Researcher: The target is a YbaB/EbfC family nucleoid-associated protein from Bacteroidota, possibly just one domain of it.

Target sequence: MLNKLMGNLGPMKEVMDNTKKKLGAISVKGEAERGLVIVYANGNRRITEININQKLMDDGDKEAIEELVQIAINKALEHADSVNEMEMASAARNMIPGMF

Starting nanobody, numbered sequentially along the chain: QVQLAESGGGLVQPGGSLRLSCSASGGTDSIKLMGWYRQAPGKQRELVASILMSDETGTNYADSVKGRFTISRDNVEKRVYLEMNNLKPEDTAVYYCNAFANLENYWGQGTQVTVSS

Backbone model:
Amino acid sequence: MLNKLMGNLGPMKEVMDNTKKKLGAISVKGEAERGLVIVYANGNRRITEININQKLMDDGDKEAIEELVQIAINKALEHADSVNEMEMASAARNMIPGMF
Amino acid sequence: QVQLAESGGGLVQPGGSLRLSCSASGGTDSIKLMGWYRQAPGKQRELVASILMSDETGTNYADSVKGRFTISRDNVEKRVYLEMNNLKPEDTAVYYCNAFANLENYWGQGTQVTVSS
């Protein structure tokens, strides 16, 4: 097992690098308050955009805005985690044929 | 074991619409993501759209289908849908339903979508 995996280090690195690139191109979102706050993340769990509707900025108070942003972030990260796990499982299956 | 059944493929003209449906059975409470992939002749399988089972607003789309395709779900019946509008010849492919559960990917048998004038 270990010797087989070490003999495949070059192809394994290439697959993992390609998977990280693919994950970086996947955009997921989390929403709070019917879209007044929308947070985008990529499949590598990086937040890429926070969009707060101007009406919320004008009418909301600091604590409400902070709470809604936290909710949207956690939803976006949940989505990013799921996509990351899905893609990593697919990539692992392709790296070691017959092990799955 | 999650089992997936697809329906709704067919032949349509450019600009037309189709609705794909996928029902899941067997251990469906463990499903975290469902979605659709497609594979055109001579090309690799690619993600079309995915949706979280915990939050129906948690959607993801390939750039090539944004604004034209909509994924949705019915948690009560454990079913996901792909509404495909303004179809183009490049959308021609076999479309596969996918579910991710317990660190495993599960696949349907595929349904053919052909967009041709």
């Amino acid at each position: 097992m270990l010797n087989k995996l070490m003999g495949n280090l070059g192809p394994m690195k290439e697959v993992m690098d390609n998977t990280k690139k693919k994950l970086g191109a996947i955009s997921v979102k989390g929403e709070a308050e019917r879209g007044l706050v929308i947070v985008y993340a990529n499949g590598n769990r990086r937040i890429t955009e926070i969009n707060i509707n101007q009406k919320l900025m004008d009418d909301g108070d600091k604590e409400a805005i902070e709470e809604l942003v936290q909710i949207a972030i956690n939803k976006a990260l949940e989505h990013a985690d799921s996509v990351n796990e899905m893609e990593m499982a697919s990539a692992a299956r392709n790296m070691i044929p017959g092990m799955f | 074991q999650v089992q997936l059944a697809e329906s709704g493929g067919g032949l349509v003209q450019p600009g037309g619409s189709l609705r794909l449906s996928c029902s899941a059975s067997g251990g469906t409470d463990s499903i975290k993501l469902m979605g659709w992939y497609r594979q055109a002749p001579g090309k690799q399988r690619e993600l079309v759209a995915s949706i979280l089972m915990s939050d129906e607003t948690g959607t993801n789309y390939a750039d090539s289908v944004k604004g034209r395709f909509t994924i949705s779900r019915d948690n009560v019946e454990k079913r996901v849908y792909l509404e495909m509008n303004n179809l183009k010849p490049e959308d021609t492919a076999v479309y596969y339903c996918n579910a991710f559960a317990n660190l495993e990917n599960y696949w349907g048998q595929g349904t053919q979508v052909t967009v041709s004038s």

Modeller: The structures and binding outcomes here all come from computation, and nothing has been measured.

Researcher: What does phenylalanine in place of Leu103, in the nanobody's CDR3, do?

Modeller: Predicted binding is essentially unchanged, so the starting design remains the template for further substitutions. Leu103 only grazes Glu85 and Ala89 on a target helix. The ring rests more fully against Glu85, but a nonpolar surface probably has little to gain beside a charged residue.

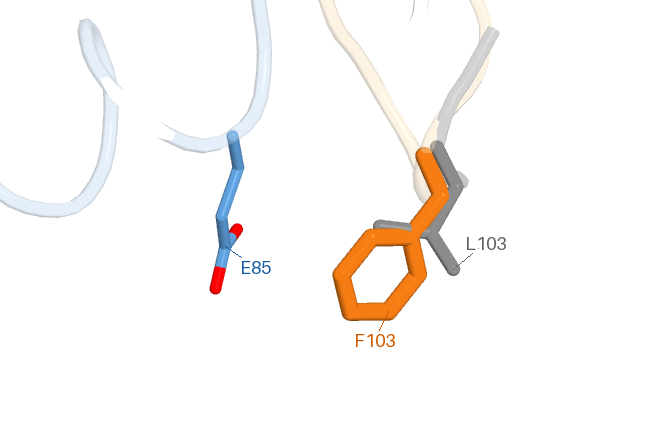
Phenylalanine in place of Leu103 near the target's Glu85, with the old side chain gray, the new one orange and the target blue. Here and below, any dashes link polar atoms that lie close in one sampled model; the text goes by what most predictions agree on, which may be fewer bonds.

Researcher: And histidine in place of Leu103?

Modeller: This mutant is about level with the template by the score and is not kept. Histidine, though more polar, skims the target's Glu85 and Ala89 just as leucine does. The nanobody's framework residue Tyr37 gains contact with the target's Met86, to no evident benefit.

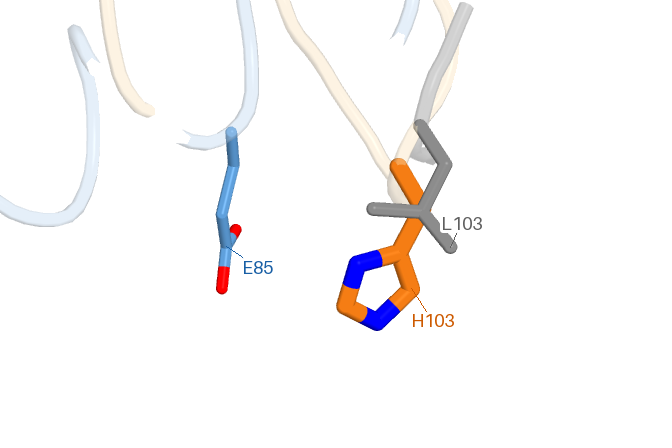
Histidine in place of Leu103, with the target's Glu85.

Researcher: What about serine in place of Asn105, also in CDR3?

Modeller: It is predicted to impair binding, so asparagine stays. Asn105 hydrogen-bonds to the backbone of the target's Met86. Serine is shorter and may not reach that far, though the mutant's placement on the target is too uncertain to tell.

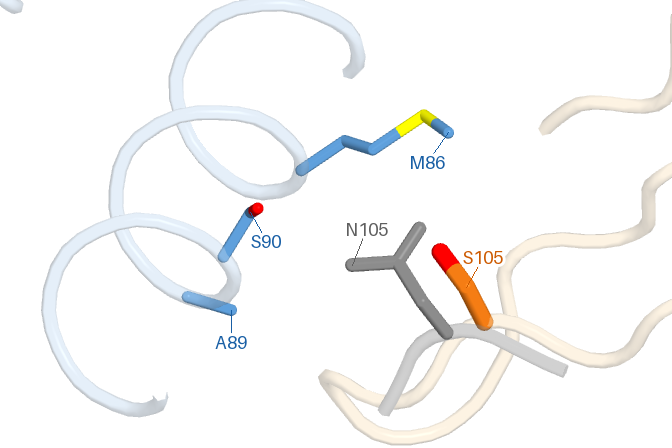
Serine in place of Asn105, with the target's Met86, Ala89 and Ser90.

Researcher: In CDR1, how does isoleucine in place of Leu33 fare?

Modeller: The mutant is inferior by the score and is dropped. Leu33 nestles against Ser82, Val83 and Met86, a largely hydrophobic patch on the target helix. Isoleucine is just as nonpolar but branches nearer the backbone, so shape may matter here. That is tentative, since the mutant has no reliably modelled position.

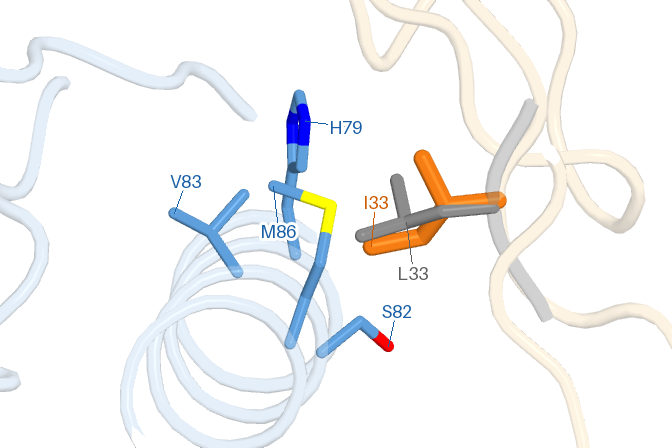
Isoleucine in place of Leu33, overlaid on the template's pose, with the target's His79, Ser82, Val83 and Met86.

Researcher: What happens with glycine in place of Leu103?

Modeller: That is expected to enhance affinity, and the mutant becomes the template. Glycine loses leucine's light contact with the target's Glu85 and only brushes Ala89, while the nanobody's Tyr37 and Leu47 both come to lie against the target's Met86. Removing the side chain may let the loop adjust and the framework settle closer. The histidine mutant also has the Tyr37 contact, so that alone seems insufficient.

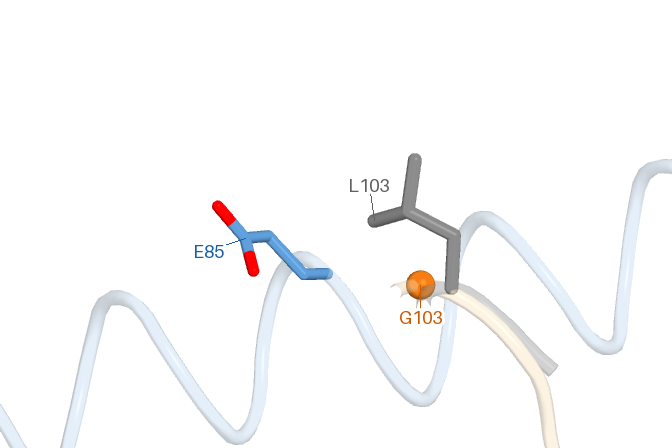
Glycine in place of Leu103, with the target's Glu85.

Researcher: With Gly103 carried forward, what about serine in place of Asp29 in CDR1?

Modeller: No real change in affinity is expected, and the template stands. Neither residue makes lasting contact with the target, so removing the negative charge has no obvious interaction to disturb.

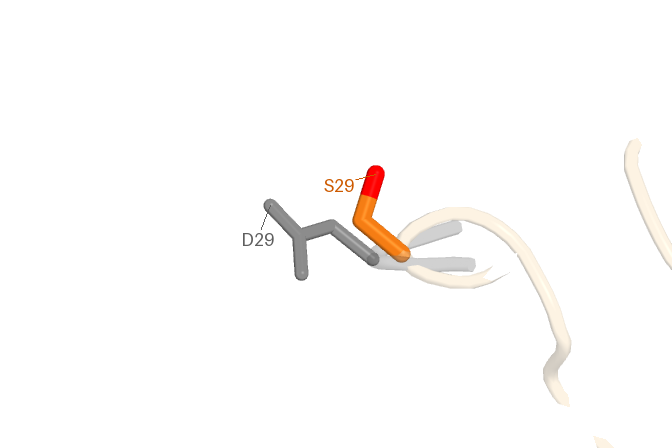
Serine in place of Asp29, with no target residue near enough to draw.

Researcher: And arginine in place of Asn105?

Modeller: Arginine is expected to reduce affinity and is not adopted. It trades the compact amide that bonds to the target's Met86 backbone for a long, charged side chain. The resulting complex is too uncertain for its contacts to be read, but a longer hydrogen-bond donor appears to be no substitute for asparagine.

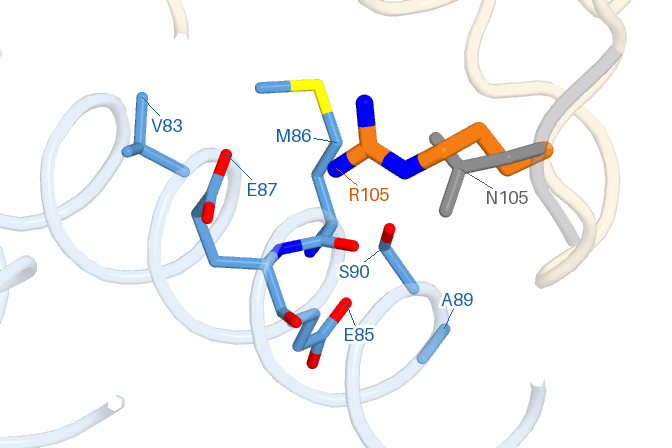
Arginine in place of Asn105, overlaid on the template's pose, with the target's Val83, Glu85, Met86, Glu87, Ala89 and Ser90.

Researcher: In CDR2, what does valine in place of Thr59 do?

Modeller: By the score it is about equal to the template, which keeps threonine. Thr59 lightly touches Ser27, Val28 and Lys29 on a target strand, as well as His79. Valine, similar in shape but lacking the hydroxyl, retains only the faint His79 contact. Those glancing strand contacts seem to contribute little.

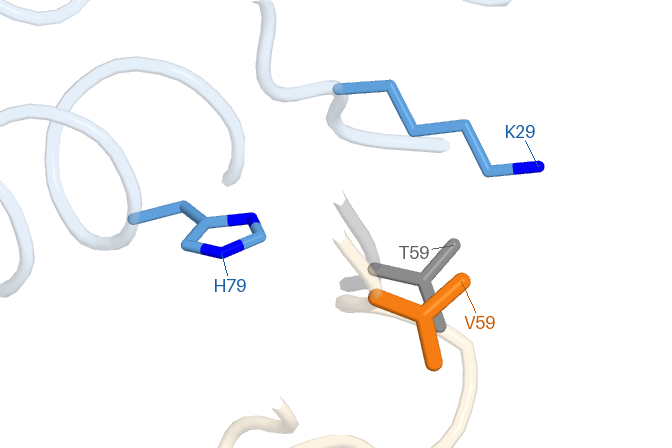
Valine in place of Thr59, with the target's Lys29 and His79.

Researcher: How about tyrosine in place of Leu52, in the same loop?

Modeller: This substitution is predicted to improve binding greatly, and it enters the template. Leucine simply leans on the target's His79. Tyrosine keeps that contact, extends it to Ser82 and hydrogen-bonds to the His79 backbone, which leucine's side chain cannot do.

Elsewhere, the nanobody's Lys32 gains a hydrogen bond to the target's Ser82, and its Gln44 bonds to the target's Asn18 and Lys22. Its Leu33 loses contact with the target's Val83, and its Ser54 loses a hydrogen bond to Glu78. The benefit may therefore reflect a resettling of the whole interface as well as the local bond.

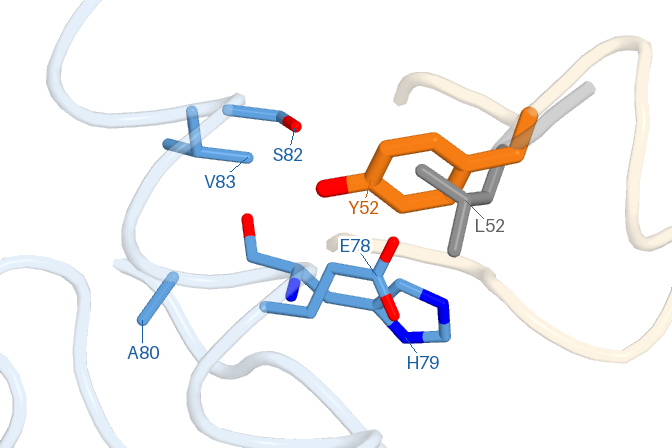
Tyrosine in place of Leu52, with the target's Glu78, His79, Ala80, Ser82 and Val83.

Researcher: On the template with Tyr52 and Gly103, what about alanine in place of Lys32 in CDR1?

Modeller: Alanine is predicted to impair binding, so lysine is retained. Lys32 forms a salt bridge with the target's Glu85 and both touches and hydrogen-bonds to Ser82. Alanine has neither the reach nor the charge and makes no persistent contact, which probably explains the loss.

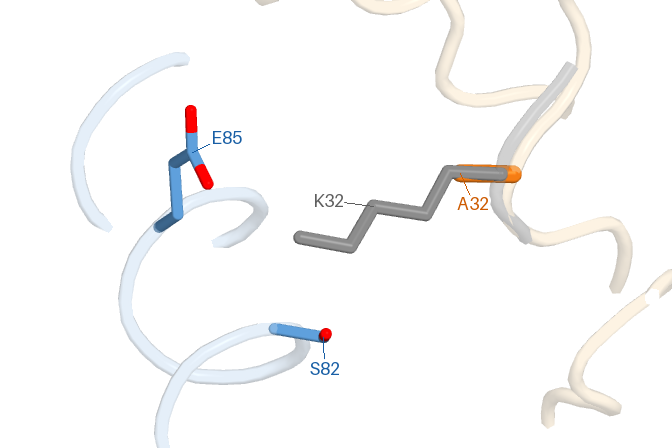
Alanine in place of Lys32, with the target's Ser82 and Glu85.

Researcher: What does serine in place of Asp29 do on this template?

Modeller: Predicted binding again stays about the same, and the substitution is left out. Aspartate and serine both remain without any consistent partner on the target.

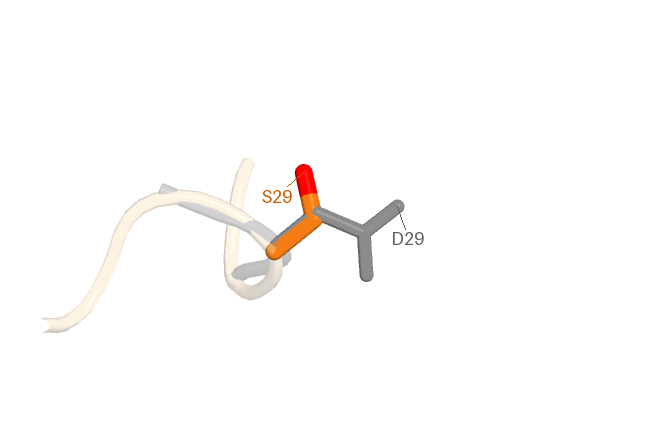
Serine in place of Asp29, with no target residue within drawing range.

Researcher: And tryptophan in place of Tyr52?

Modeller: The mutant is far inferior by the score and is discarded. Tryptophan still lies against the target's His79 and Ser82, but tyrosine's hydrogen bond to the His79 backbone is gone. A plausible reading is that a bulky ring is a liability here unless it can make that polar link.

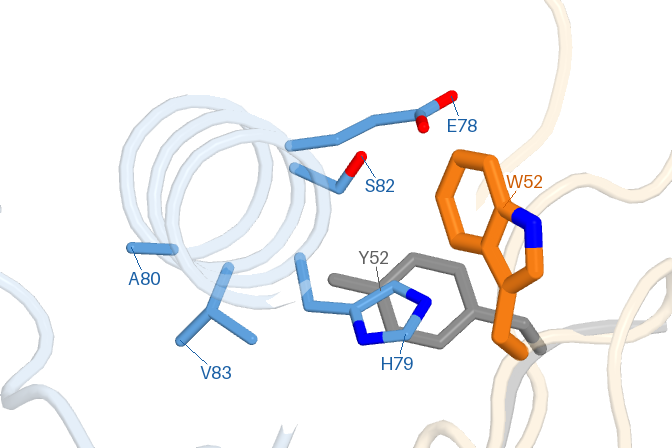
Tryptophan in place of Tyr52, with the target's Glu78, His79, Ala80, Ser82 and Val83.

Researcher: What about glycine in place of Asn105?

Modeller: It is expected to reduce affinity sharply, and the template is unchanged. Glycine has no side chain to bond to the target's Met86 backbone and may also loosen the loop. As with serine and arginine, no dependable binding arrangement emerges. Together the three suggest that asparagine's particular length and amide group help anchor the nanobody.

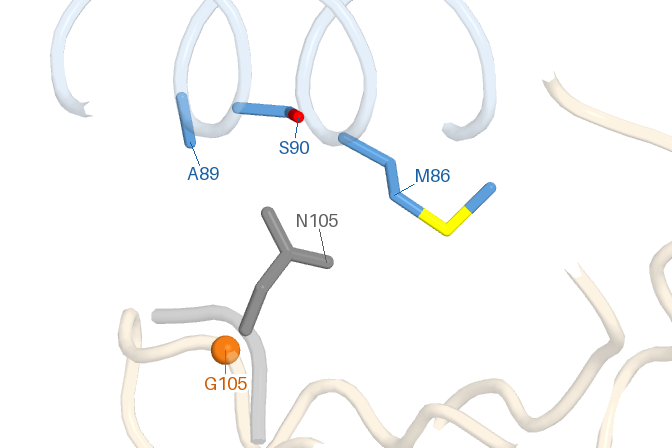
Glycine in place of Asn105, overlaid on the template's pose, with the target's Met86, Ala89 and Ser90.

Researcher: How does serine in place of Tyr52 fare?

Modeller: It is superior by the score and becomes the new template. Serine gives up tyrosine's backbone hydrogen bond and its Ser82 contact, and only grazes the target's His79. However, the nanobody's Asp55 now rests against His79 and hydrogen-bonds to it. Its Leu33 also regains the target's Val83, though its Lys32 loses the hydrogen bond to Ser82.

A small residue seems to make room for a neighbour to engage His79. So the tyrosine bond is dispensable, and what may matter is that His79 has some polar partner in CDR2.

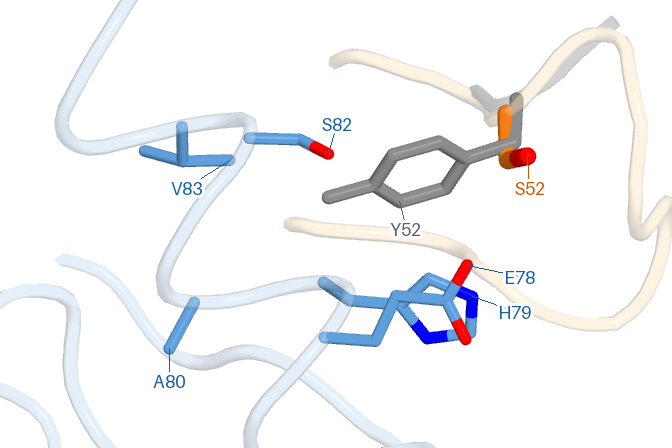
Serine in place of Tyr52, with the target's Glu78, His79, Ala80, Ser82 and Val83.

Researcher: With Ser52 and Gly103 in the template, what does serine in place of Asp29 do?

Modeller: Here it is predicted to impair binding, so aspartate stays. Neither residue holds a contact with the target, and the contacts do not explain why this result differs from the earlier neutral ones.

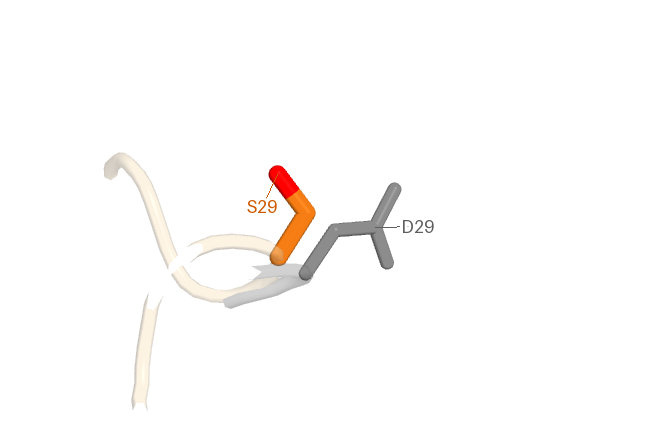
Serine in place of Asp29, with no target residue close enough to show.

Researcher: What about lysine in place of Leu33?

Modeller: Lysine is expected to reduce affinity substantially and is rejected. It keeps leucine's contacts with the target's Ser82 and Met86 but misses Val83. The nanobody's Lys32, Leu47 and Phe100 also lose contact with the target's Ser82, Met86 and Ala89, respectively. A charge in this hydrophobic patch probably unsettles the surrounding interface.

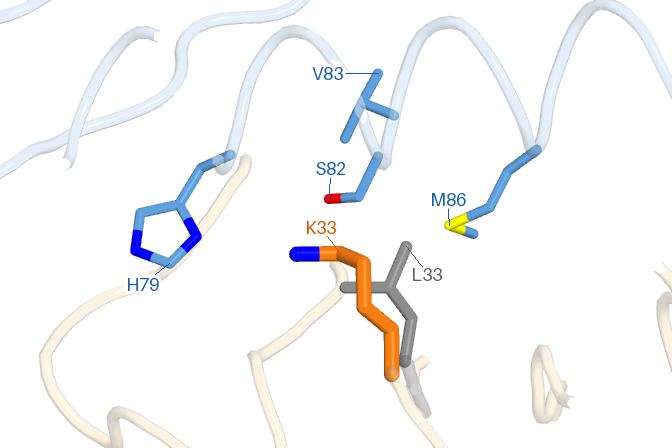
Lysine in place of Leu33, with the target's His79, Ser82, Val83 and Met86.

Researcher: And alanine in place of Leu33?

Modeller: This mutant is inferior by the score, though less so than the lysine one, and leucine stays. Of leucine's contacts with the target's Ser82, Val83 and Met86, alanine keeps only a faint touch on Met86. The same Lys32, Leu47 and Phe100 contacts disappear as with lysine. Taken with isoleucine, this suggests the site needs leucine's size and shape as well as its nonpolar character.

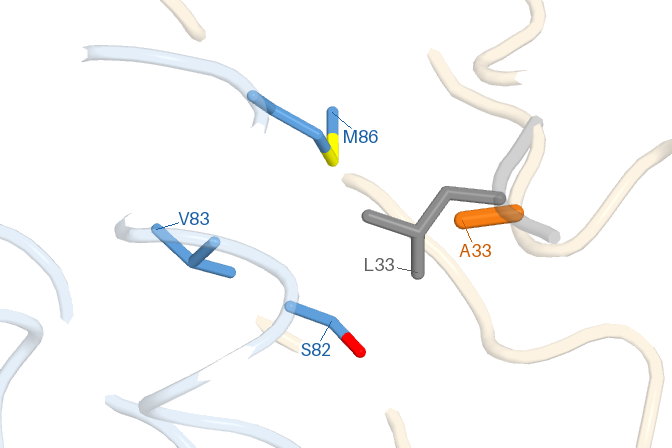
Alanine in place of Leu33, with the target's Ser82, Val83 and Met86.

Researcher: Which design is best overall?

Modeller: The one with serine in place of Leu52 and glycine in place of Leu103. It is far superior to the starting nanobody by the score, and its interface is predicted with confidence.

Its sequence: QVQLAESGGGLVQPGGSLRLSCSASGGTDSIKLMGWYRQAPGKQRELVASISMSDETGTNYADSVKGRFTISRDNVEKRVYLEMNNLKPEDTAVYYCNAFANGENYWGQGTQVTVSS

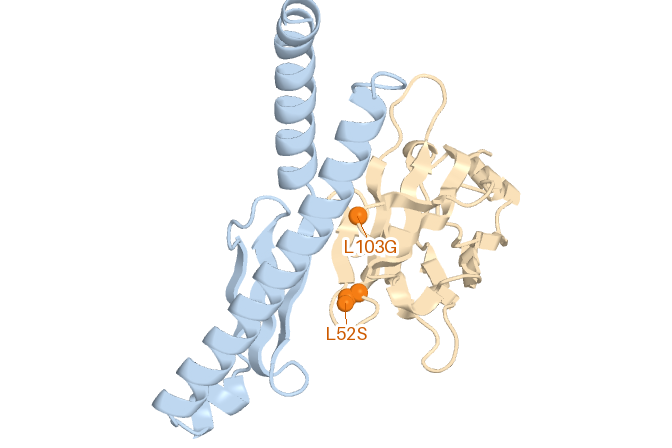
The whole final complex, with the target pale blue, the nanobody pale orange and the side chains that differ from the start as orange spheres.

Researcher: What does this target want from a binder?

Modeller: The predictions favor a close fit to the target helix running from His79 to Ala89, centred on Met86. On the nanobody, that means leucine at 33 to cover the hydrophobic patch, a positive lysine at 32 to pair with the target's Glu85, and asparagine at 105 to bond to the Met86 backbone. Tyr37, Leu47 and Phe100 add nonpolar surface around Met86, and Tyr37 also hydrogen-bonds to the target's Glu87.

Further out, the nanobody's Gln44 bonds to the target's Asn18 and Lys22, and its Asn60, Tyr61, Asp63 and Lys66 meet the stretch from Ala25 to Val28, partly through backbone hydrogen bonds. These supporting positions are untested by substitution.

The predictions also favor small residues at 52 and 103, apparently so that Asp55 can reach the target's His79 and the framework can reach Met86. They weigh against tryptophan at 52, against a charged, shortened or differently branched side chain at 33, and against giving up Lys32 or Asn105. Asp29 is best kept too, although it has no stable contact with the target.